# Mutating a nanobody against a RimI-like acetylase

The target is a ribosomal protein S18 acetylase RimI-like enzyme from Arthrobacter: MERALRLRTPEDRDSGFLLDLFTSAAPGREFLPTSLLEMQQRAQHQQWSELWGGSGNVIVEFDGVPAGRIWTAWGTRDIRLVDIALLPAFRGAGLGGRLLGSICEAADIAGLDVRLAVARDNTGALALYQRSGFVAEEAGAVFLSLRRWHESTSAQAHRTS

The starting nanobody, numbered sequentially along its chain: QVQLVETGGGLVQAGGSLRLSCAASGSTSSIYTMGWFRQAPGKEREFVATISRSGDLVYYADSVKGRFTISRDNGKNMVYLQMHSLKPEDTAIYYCAAGRRFFSRDEEDYDYWGQGTQVTVSS

Co-folded model of the target and the binder:
């Protein structure tokens, strides 16, 4: 049974949910004090807002329940995928692939590449990105910079016949 | 390039229901997102709802969440807005809109617009 994923603007009531997303996004965070996690999550949010703007930051709901968050920033040459995250309970059922596939489809229609950074130890996300055509541009000590080259609408149509 | 035609507007009592339709034709391969905006008398046009090309992702304004449902036909460029529990505040001209970008609430991100269909909700 396929259900639509609902997107909505974040609200103040989502602070706990977003903290849970942050905590589950990297190994070991679950062992940190809550106040430190809150500080780190706020710092990340502020940094991303300053770099990329807040308008592309949306909550993802599945069956009316907050399940994840996507954050995109639309540039003139590429889309920055700032974040794509799901709570653990919503992983492993193809939802990440549905979200990423929708972003990549929009990018192809707009003629834009997609760029992101992923932690080297986030093997699940890395596997998802690789299946979606992302390739490494730069490898840092902690993060990989990945790029997906856009496909033209004509090339996409031939592939999907 | 792309033509959008809305149908289904009309007069309805408060608490009632109405279904709007939007048909897209022309160069529709350039459309990722379709949706609805509305403009009440004397007000600026505001976002209502959008749906992705596949129908997999939907996005609603807070003022209509739970009352309105956006949907589309599989493999067709027809989008619907099912409106329930209508209020006098929903009275507006409803415009179908289409664009290339991932979801946005900003009308400037939509390249194509219909002529609009009037919805009037009487108290």
């Amino acid at each position: 049974m396929e259900r639509a994923l609902r997107l909505r603007t974040p609200e103040d009531r989502d602070s706990g949910f977003l903290l849970d997303l942050f905590t589950s996004a990297a190994p070991g965070r679950e062992f940190l004090p809550t106040s430190l996690l809150e500080m780190q999550q706020r710092a990340q949010h502020q940094q991303w807002s300053e770099l990329w703007g807040g308008s592309g930051n949306v909550i993802v709901e599945f069956d009316g329940v907050p399940a994840g968050r996507i954050w995109t920033a639309w540039g003139t040459r590429d889309i920055r995928l700032v974040d794509i995250a799901l709570l653990p309970a919503f992983r492993g059922a193809g939802l990440g692939g549905r979200l990423l596939g929708s972003i990549c489809e929009a990018a192809d229609i707009a003629g834009l590449d997609v760029r992101l950074a992923v932690a080297r130890d986030n093997t699940g996300a890395l596997a998802l990105y690789q299946r979606s055509g992302f390739v490494a541009e730069e490898a840092g000590a902690v993060f990989l910079s990945l790029r997906r080259w856009h496909e033209s609408t004509s090339a996409q149509a031939h592939r999907t016949s | 390039q792309v033509q959008l035609v809305e149908t289904g507007g009309g007069l309805v009592q408060a608490g009632g229901s109405l279904r709007l339709s939007c048909a897209a034709s022309g160069s529709t391969s350039s459309i990722y997102t379709m949706g609805w905006f509305r403009q009440a008398p004397g007000k600026e046009r505001e976002f209502v709802a959008t749906i992705s090309r596949s129908g997999d992702l939907v996005y609603y304004a807070d003022s209509v969440k739970g009352r309105f449902t956006i949907s589309r036909d599989n493999g067709k460029n027809m989008v619907y807005l099912q409106m329930h529990s209508l209020k006098p505040e929903d009275t507006a001209i409803y415009y179908c809109a289409a664009g290339r970008r991932f979801f946005s609430r900003d009308e400037e991100d939509y390249d194509y617009w219909g002529q609009g269909t009037q919805v009037t909700v009487s108290s």

All structures and binding outcomes here are computer predictions, not measurements.

Mutant 1. We begin with Y59W and D106E. The binder's Tyr59, in CDR2, lies against target Leu7 and Arg8 and hydrogen-bonds to Thr9, while its Asp106, in CDR3, makes no lasting contact. With these mutations, predicted affinity rises. Trp59 gives up the hydrogen bond but adds target Val58, and Glu106 stays uninvolved. The broader ring may help, though this pair cannot separate the two effects. The mutant becomes our parent sequence.

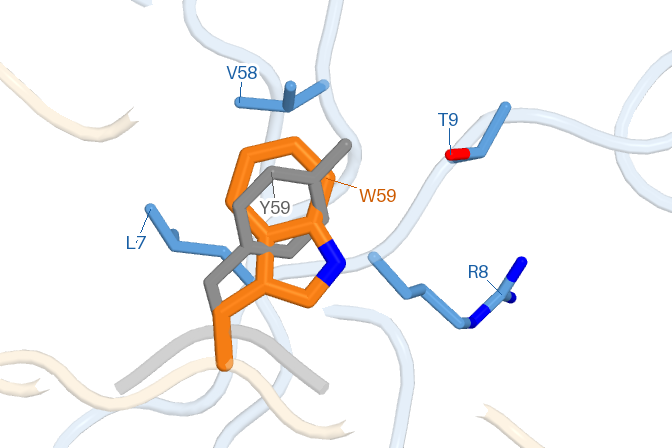
Y59W beside target Leu7, Arg8, Thr9 and Val58, with the old side chain gray, the new one orange and target residues blue. Each close-up shows one of several predicted models, with close polar atoms joined by dashes; the description keeps to bonds found in a majority of the models.

Mutant 2. R105P replaces a CDR3 arginine that hydrogen-bonds to target Thr9. Modelled binding is enhanced. Pro105 only grazes Thr9, which now meets the binder's Trp59. Proline may steady the loop or leave more room for the tryptophan. We carry it forward.

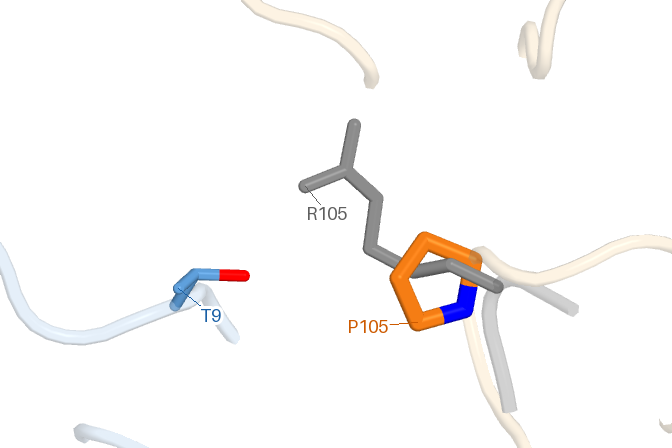
R105P near target Thr9.

Mutant 3. D56A changes a CDR2 aspartate that forms a backbone hydrogen bond with target Leu5 and a salt bridge with Arg98. Against the parent sequence, it lowers predicted affinity sharply. No reliable pose emerges. Alanine cannot pair with arginine, so the loop has probably lost an anchor.

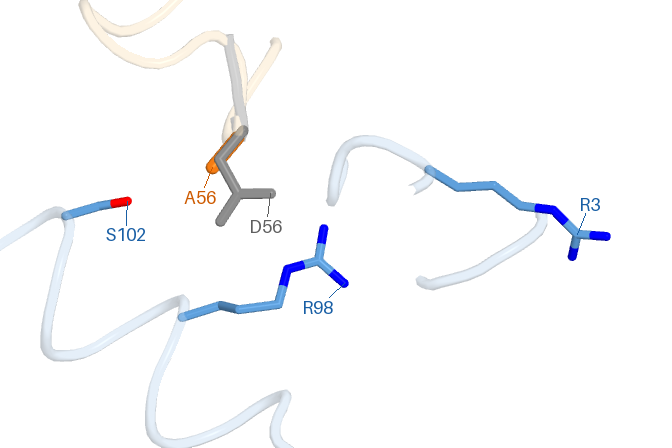
D56A with target Arg3, Arg98 and Ser102.

Mutant 4. Next come W59L and P105H. The binder's Trp59 covers target Leu7, Arg8, Thr9 and Val58, and its Pro105 just brushes Thr9. With both changed, computed affinity falls steeply. The model cannot place the binder with confidence. Leucine may cover too little surface, or histidine may disturb CDR3; we cannot tell which.

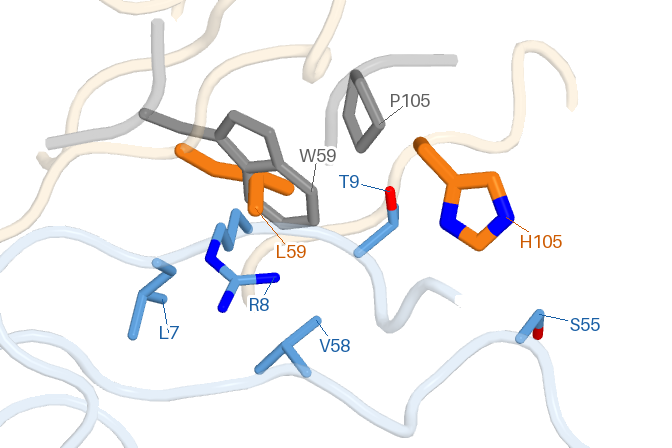
W59L and P105H with target Leu7, Arg8, Thr9, Ser55 and Val58.

Mutant 5. F102N alters a CDR3 phenylalanine nestled among target Leu7, Ile70, Trp74, Ser102, Ile103 and Ala106. Predicted binding is diminished. Asn102 touches and hydrogen-bonds to Trp74 alone, while the binder's Arg53 picks up Ile109. A small polar group seems a poor filling for this largely hydrophobic pocket.

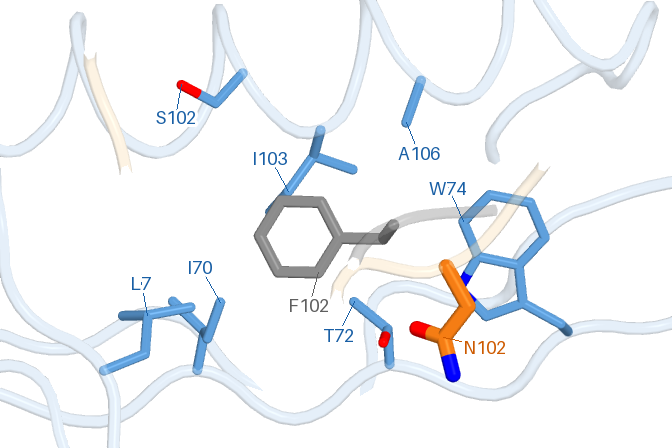
F102N among target Leu7, Ile70, Thr72, Trp74, Ser102, Ile103 and Ala106.

Mutant 6. F102V puts valine in place of the same ring, in the pocket between target Leu7, Trp74 and the helix bearing Ile103. Relative to the parent sequence, it lowers modelled affinity. Val102 reaches only Trp74. Being hydrophobic is apparently not enough, and the pocket seems to need bulk too.

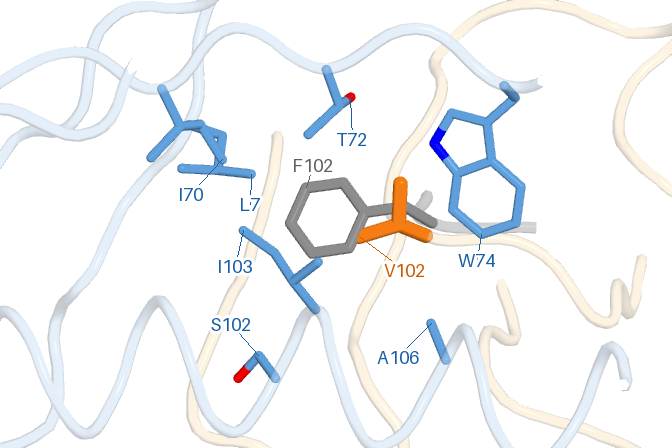
F102V among target Leu7, Ile70, Thr72, Trp74, Ser102, Ile103 and Ala106.

Mutant 7. S29T takes us to CDR1, where the serine lightly brushes target Ile109 and Thr153. With this mutation, predicted affinity holds about steady. Thr29 skims only Ile109, and an extra methyl group at the rim probably matters little. We keep the parent sequence.

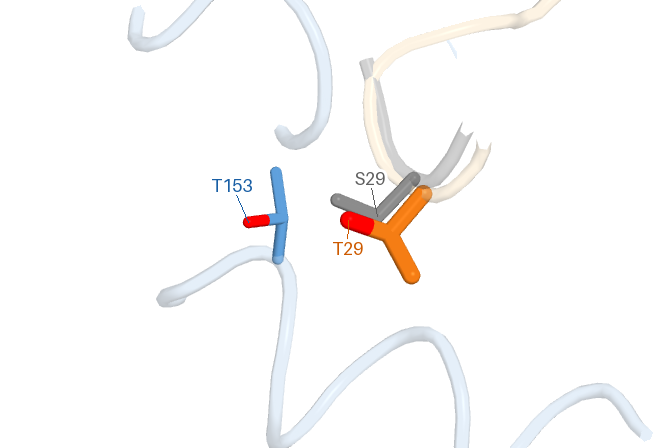
S29T near target Thr153.

Mutant 8. Now we pair R53S with W59Y, both in CDR2. Arg53 rests on target Glu105 and forms a salt bridge with it, and Trp59 spans target Leu7, Arg8, Thr9 and Val58. Computed binding is greatly diminished. Ser53 offers Glu105 only a hydrogen bond. Tyr59 keeps Leu7 and Arg8 and hydrogen-bonds to Thr9, but loses target Val58. Either the missing charge or the smaller ring could be responsible.

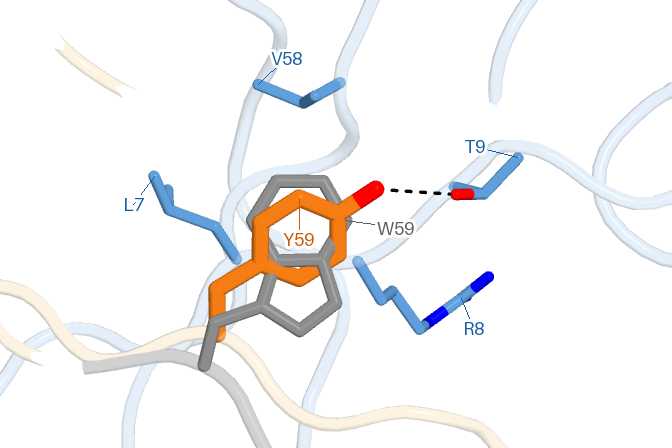
W59Y, one of this mutant's mutations, with target Leu7, Arg8, Thr9 and Val58.

Mutant 9. D56Q returns to the aspartate that holds target Leu5 by its backbone and Arg98 by its charge. Compared with the parent sequence, it lowers predicted affinity substantially. Gln56 keeps the backbone bond, lies against Arg98 and even hydrogen-bonds to it. A neutral partner, it seems, cannot stand in for the salt bridge.

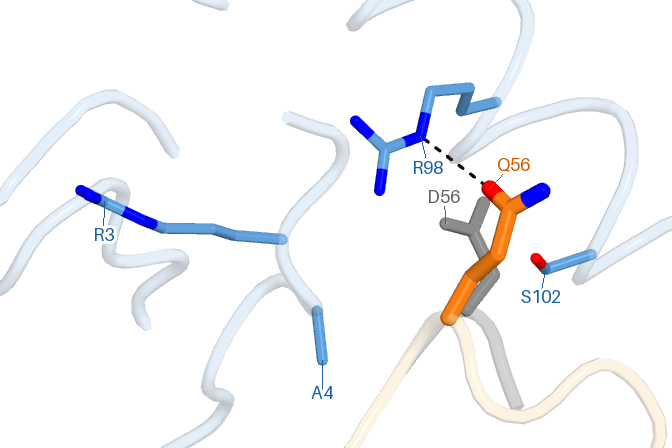
D56Q with target Arg3, Ala4, Arg98 and Ser102.

Mutant 10. Here W59Y comes alone, replacing the ring that sits over target Leu7, Arg8, Thr9 and Val58. Modelled affinity falls a long way. Tyr59 again retains Leu7 and Arg8, hydrogen-bonds to Thr9 and misses target Val58. This isolates the tryptophan's contribution, and suggests that its broad face is worth more than tyrosine's hydroxyl. It also means that mutant 8 tells us little about Arg53.

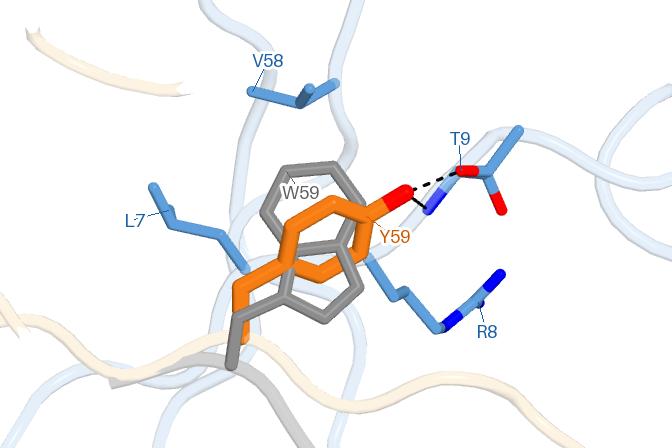
W59Y with target Leu7, Arg8, Thr9 and Val58.

Mutant 11. D56E joins W59Y, changing both the binder's link to target Leu5 and Arg98 and its cover over Leu7, Arg8, Thr9 and Val58. Predicted binding is much diminished. Yet Glu56 keeps the backbone bond and salt bridge, Tyr59 this time reaches target Val58, and the binder's Arg53 gains Ile109. These contacts do not explain the loss. Since W59Y is costly alone, we cannot judge the glutamate.

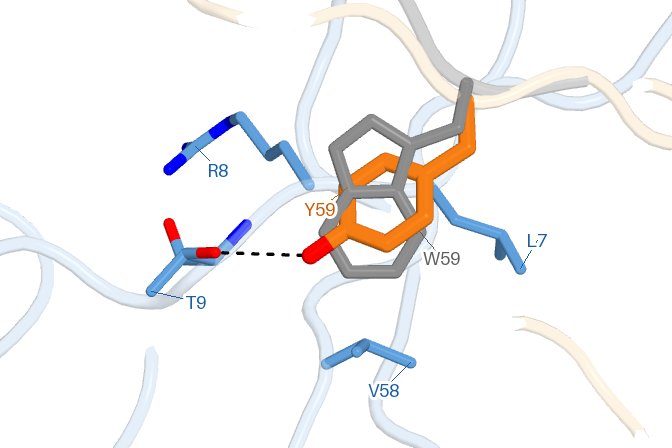
W59Y, one of this mutant's mutations, beside target Leu7, Arg8, Thr9 and Val58.

Mutant 12. F103L changes a CDR3 phenylalanine whose only partner is target Leu7. From the baseline of the parent sequence, it raises computed affinity markedly. Leu103 still rests on Leu7. Nearby, the binder's Leu57 gains Leu7 and its Arg100 gains Ala110, while its Phe102 loses Ala106. Its framework Lys65 also no longer sits near the like charge of target Arg6. Perhaps the smaller side chain lets both loops settle more closely. This is our new parent sequence.

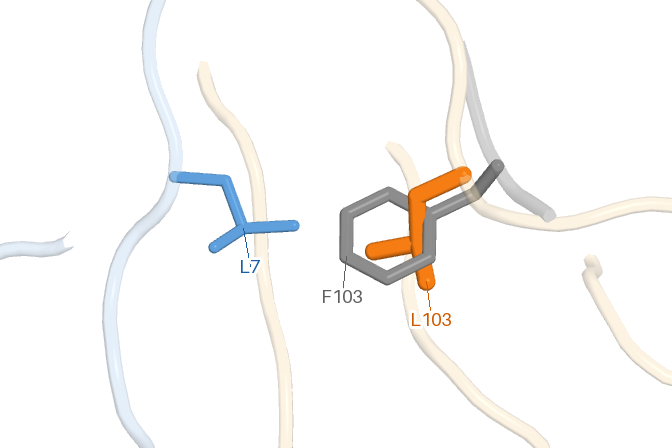
F103L against target Leu7.

Mutant 13. F102S revisits the pocket, where the binder's ring now contacts target Leu7, Ile70, Trp74, Ser102 and Ile103. With serine there, predicted affinity falls. The new residue touches and hydrogen-bonds to Trp74 only. The binder's Arg100 leaves Ile109 and Ala110, and its Lys65 is back near Arg6. As with asparagine and valine, an underfilled pocket is the likely cause.

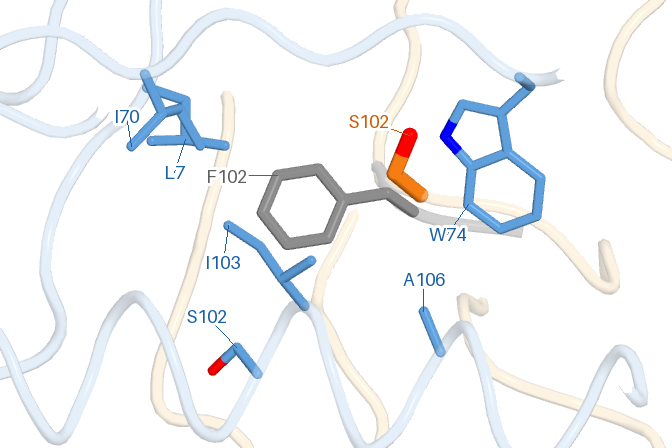
F102S among target Leu7, Ile70, Trp74, Ser102, Ile103 and Ala106.

Mutant 14. R53E reverses the charge of the CDR2 residue salt-bridged to target Glu105. Modelled binding is severely diminished. Glu53 touches Ile109 but now faces a like charge in Glu105. The binder's Tyr32 loses its hold on target Ser102, Glu105 and Ala106, although its Ile31 gains Ile109 and its Phe102 regains Ala106. Repulsion probably unsettles the neighboring CDR1 as well.

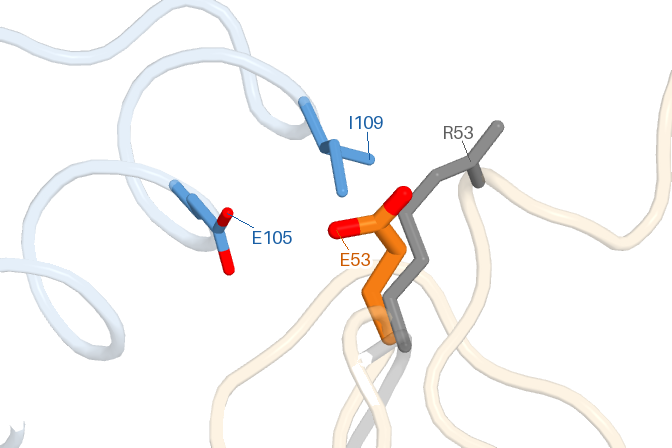
R53E with target Glu105 and Ile109.

Mutant 15. We combine D56K and R101L. The binder's Asp56 bonds to target Leu5 and Arg98 and lies near the like charge of Glu2, while Arg101, in CDR3, leans on target Trp74. Against the parent sequence, the pair lowers predicted affinity heavily. The binder shifts position, neither new residue holds a contact, and its Arg100 loses Ile109 and Ala110. Lysine facing Arg98 is a plausible cause, but R101L may contribute.

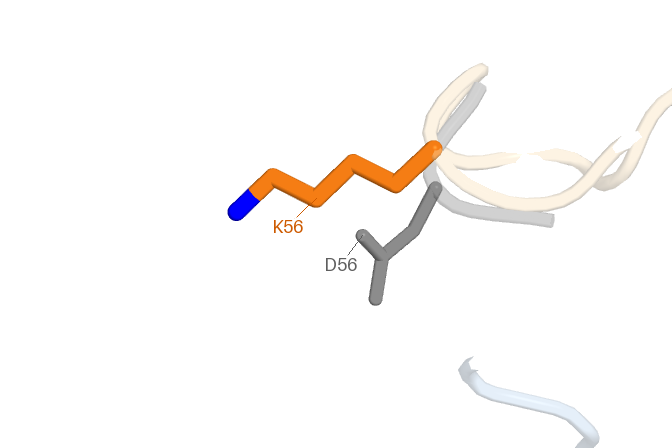
D56K, with the old binder laid onto the new pose and no target residue close enough to draw.

Mutant 16. S29Q and Y32R both lie in CDR1. Ser29 grazes target Ile109, and Tyr32 hydrogen-bonds to the backbone of target Ser102 while lying across Glu105, Ala106 and Ile109. With these mutations, computed affinity drops sharply. Gln29 skims Ile109 and Thr160, and Arg32 retains only Ile109. The binder's Leu57 also loses Leu7, and its Arg100 loses Ala110. Removing the ring from the helix is the likelier cause, though neither mutation is tested alone.

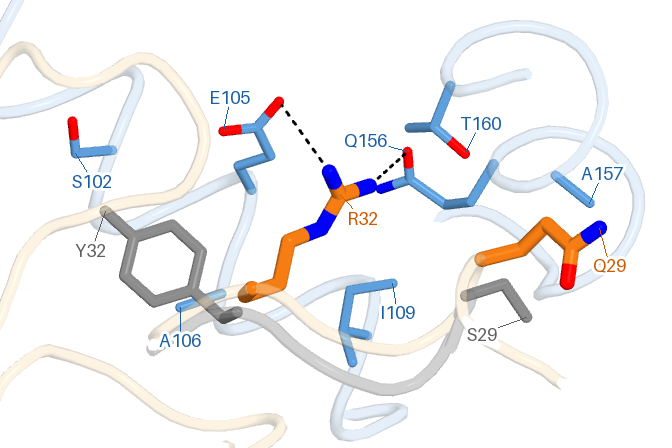
Y32R and S29Q with target Ser102, Glu105, Ala106, Ile109, Gln156, Ala157 and Thr160.

Mutant 17. L57K comes with L103I. The binder's Leu57, in CDR2, contacts target Leu5, Leu7 and Ser102, and its Leu103 also meets Leu7. Predicted binding is greatly diminished. No dependable pose is found. Lysine may be unwelcome among these leucines, or isoleucine's branching may fit poorly, and we cannot separate the two.

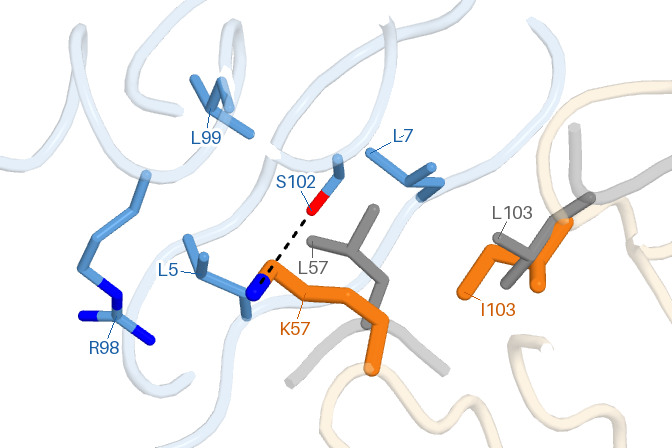
L57K and L103I with target Leu5, Leu7, Arg98, Leu99 and Ser102.

The best design overall is mutant 12, carrying Y59W, F103L, R105P and D106E. It has a confidently modelled interface and is predicted to bind far better than the starting nanobody.

Its sequence is: QVQLVETGGGLVQAGGSLRLSCAASGSTSSIYTMGWFRQAPGKEREFVATISRSGDLVWYADSVKGRFTISRDNGKNMVYLQMHSLKPEDTAIYYCAAGRRFLSPEEEDYDYWGQGTQVTVSS

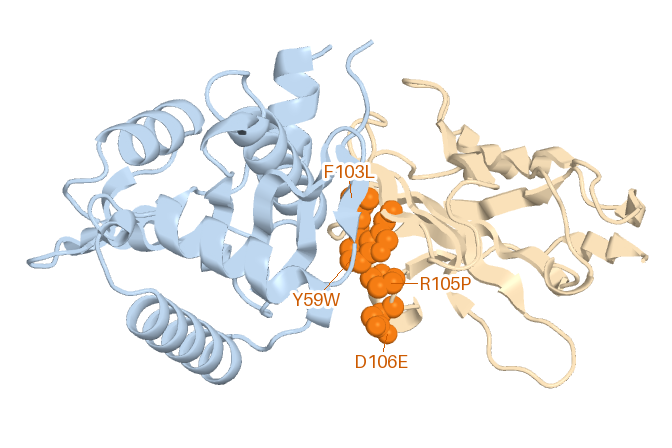
The whole final complex, with the target pale blue, the binder pale orange and side chains that differ from the start as orange spheres.

So what does this target want? The predictions favor a binder that gathers hydrophobic side chains around target Leu7: tryptophan at position 59, leucine at 103 and a large ring at 102, filling the pocket toward Ile70, Trp74 and Ile103. The binder's Leu57 joins that cluster, while its Asp56 and Val58 pair through their backbones with the target strand at Leu5 and Leu7.

Along the target's helix, the predictions favor complementary charges, with aspartate at binder position 56 facing Arg98 and arginine at 53 facing Glu105. Tyr32 also looks worth keeping against that helix, on less direct evidence. At the margins, proline is preferred to arginine at binder position 105, serine and threonine do about equally well at 29, and Glu106 has no demonstrated role. The predictions argue against neutralizing position 56, making 53 acidic, shrinking 102, or trading the tryptophan at 59 for tyrosine and its hydrogen bond.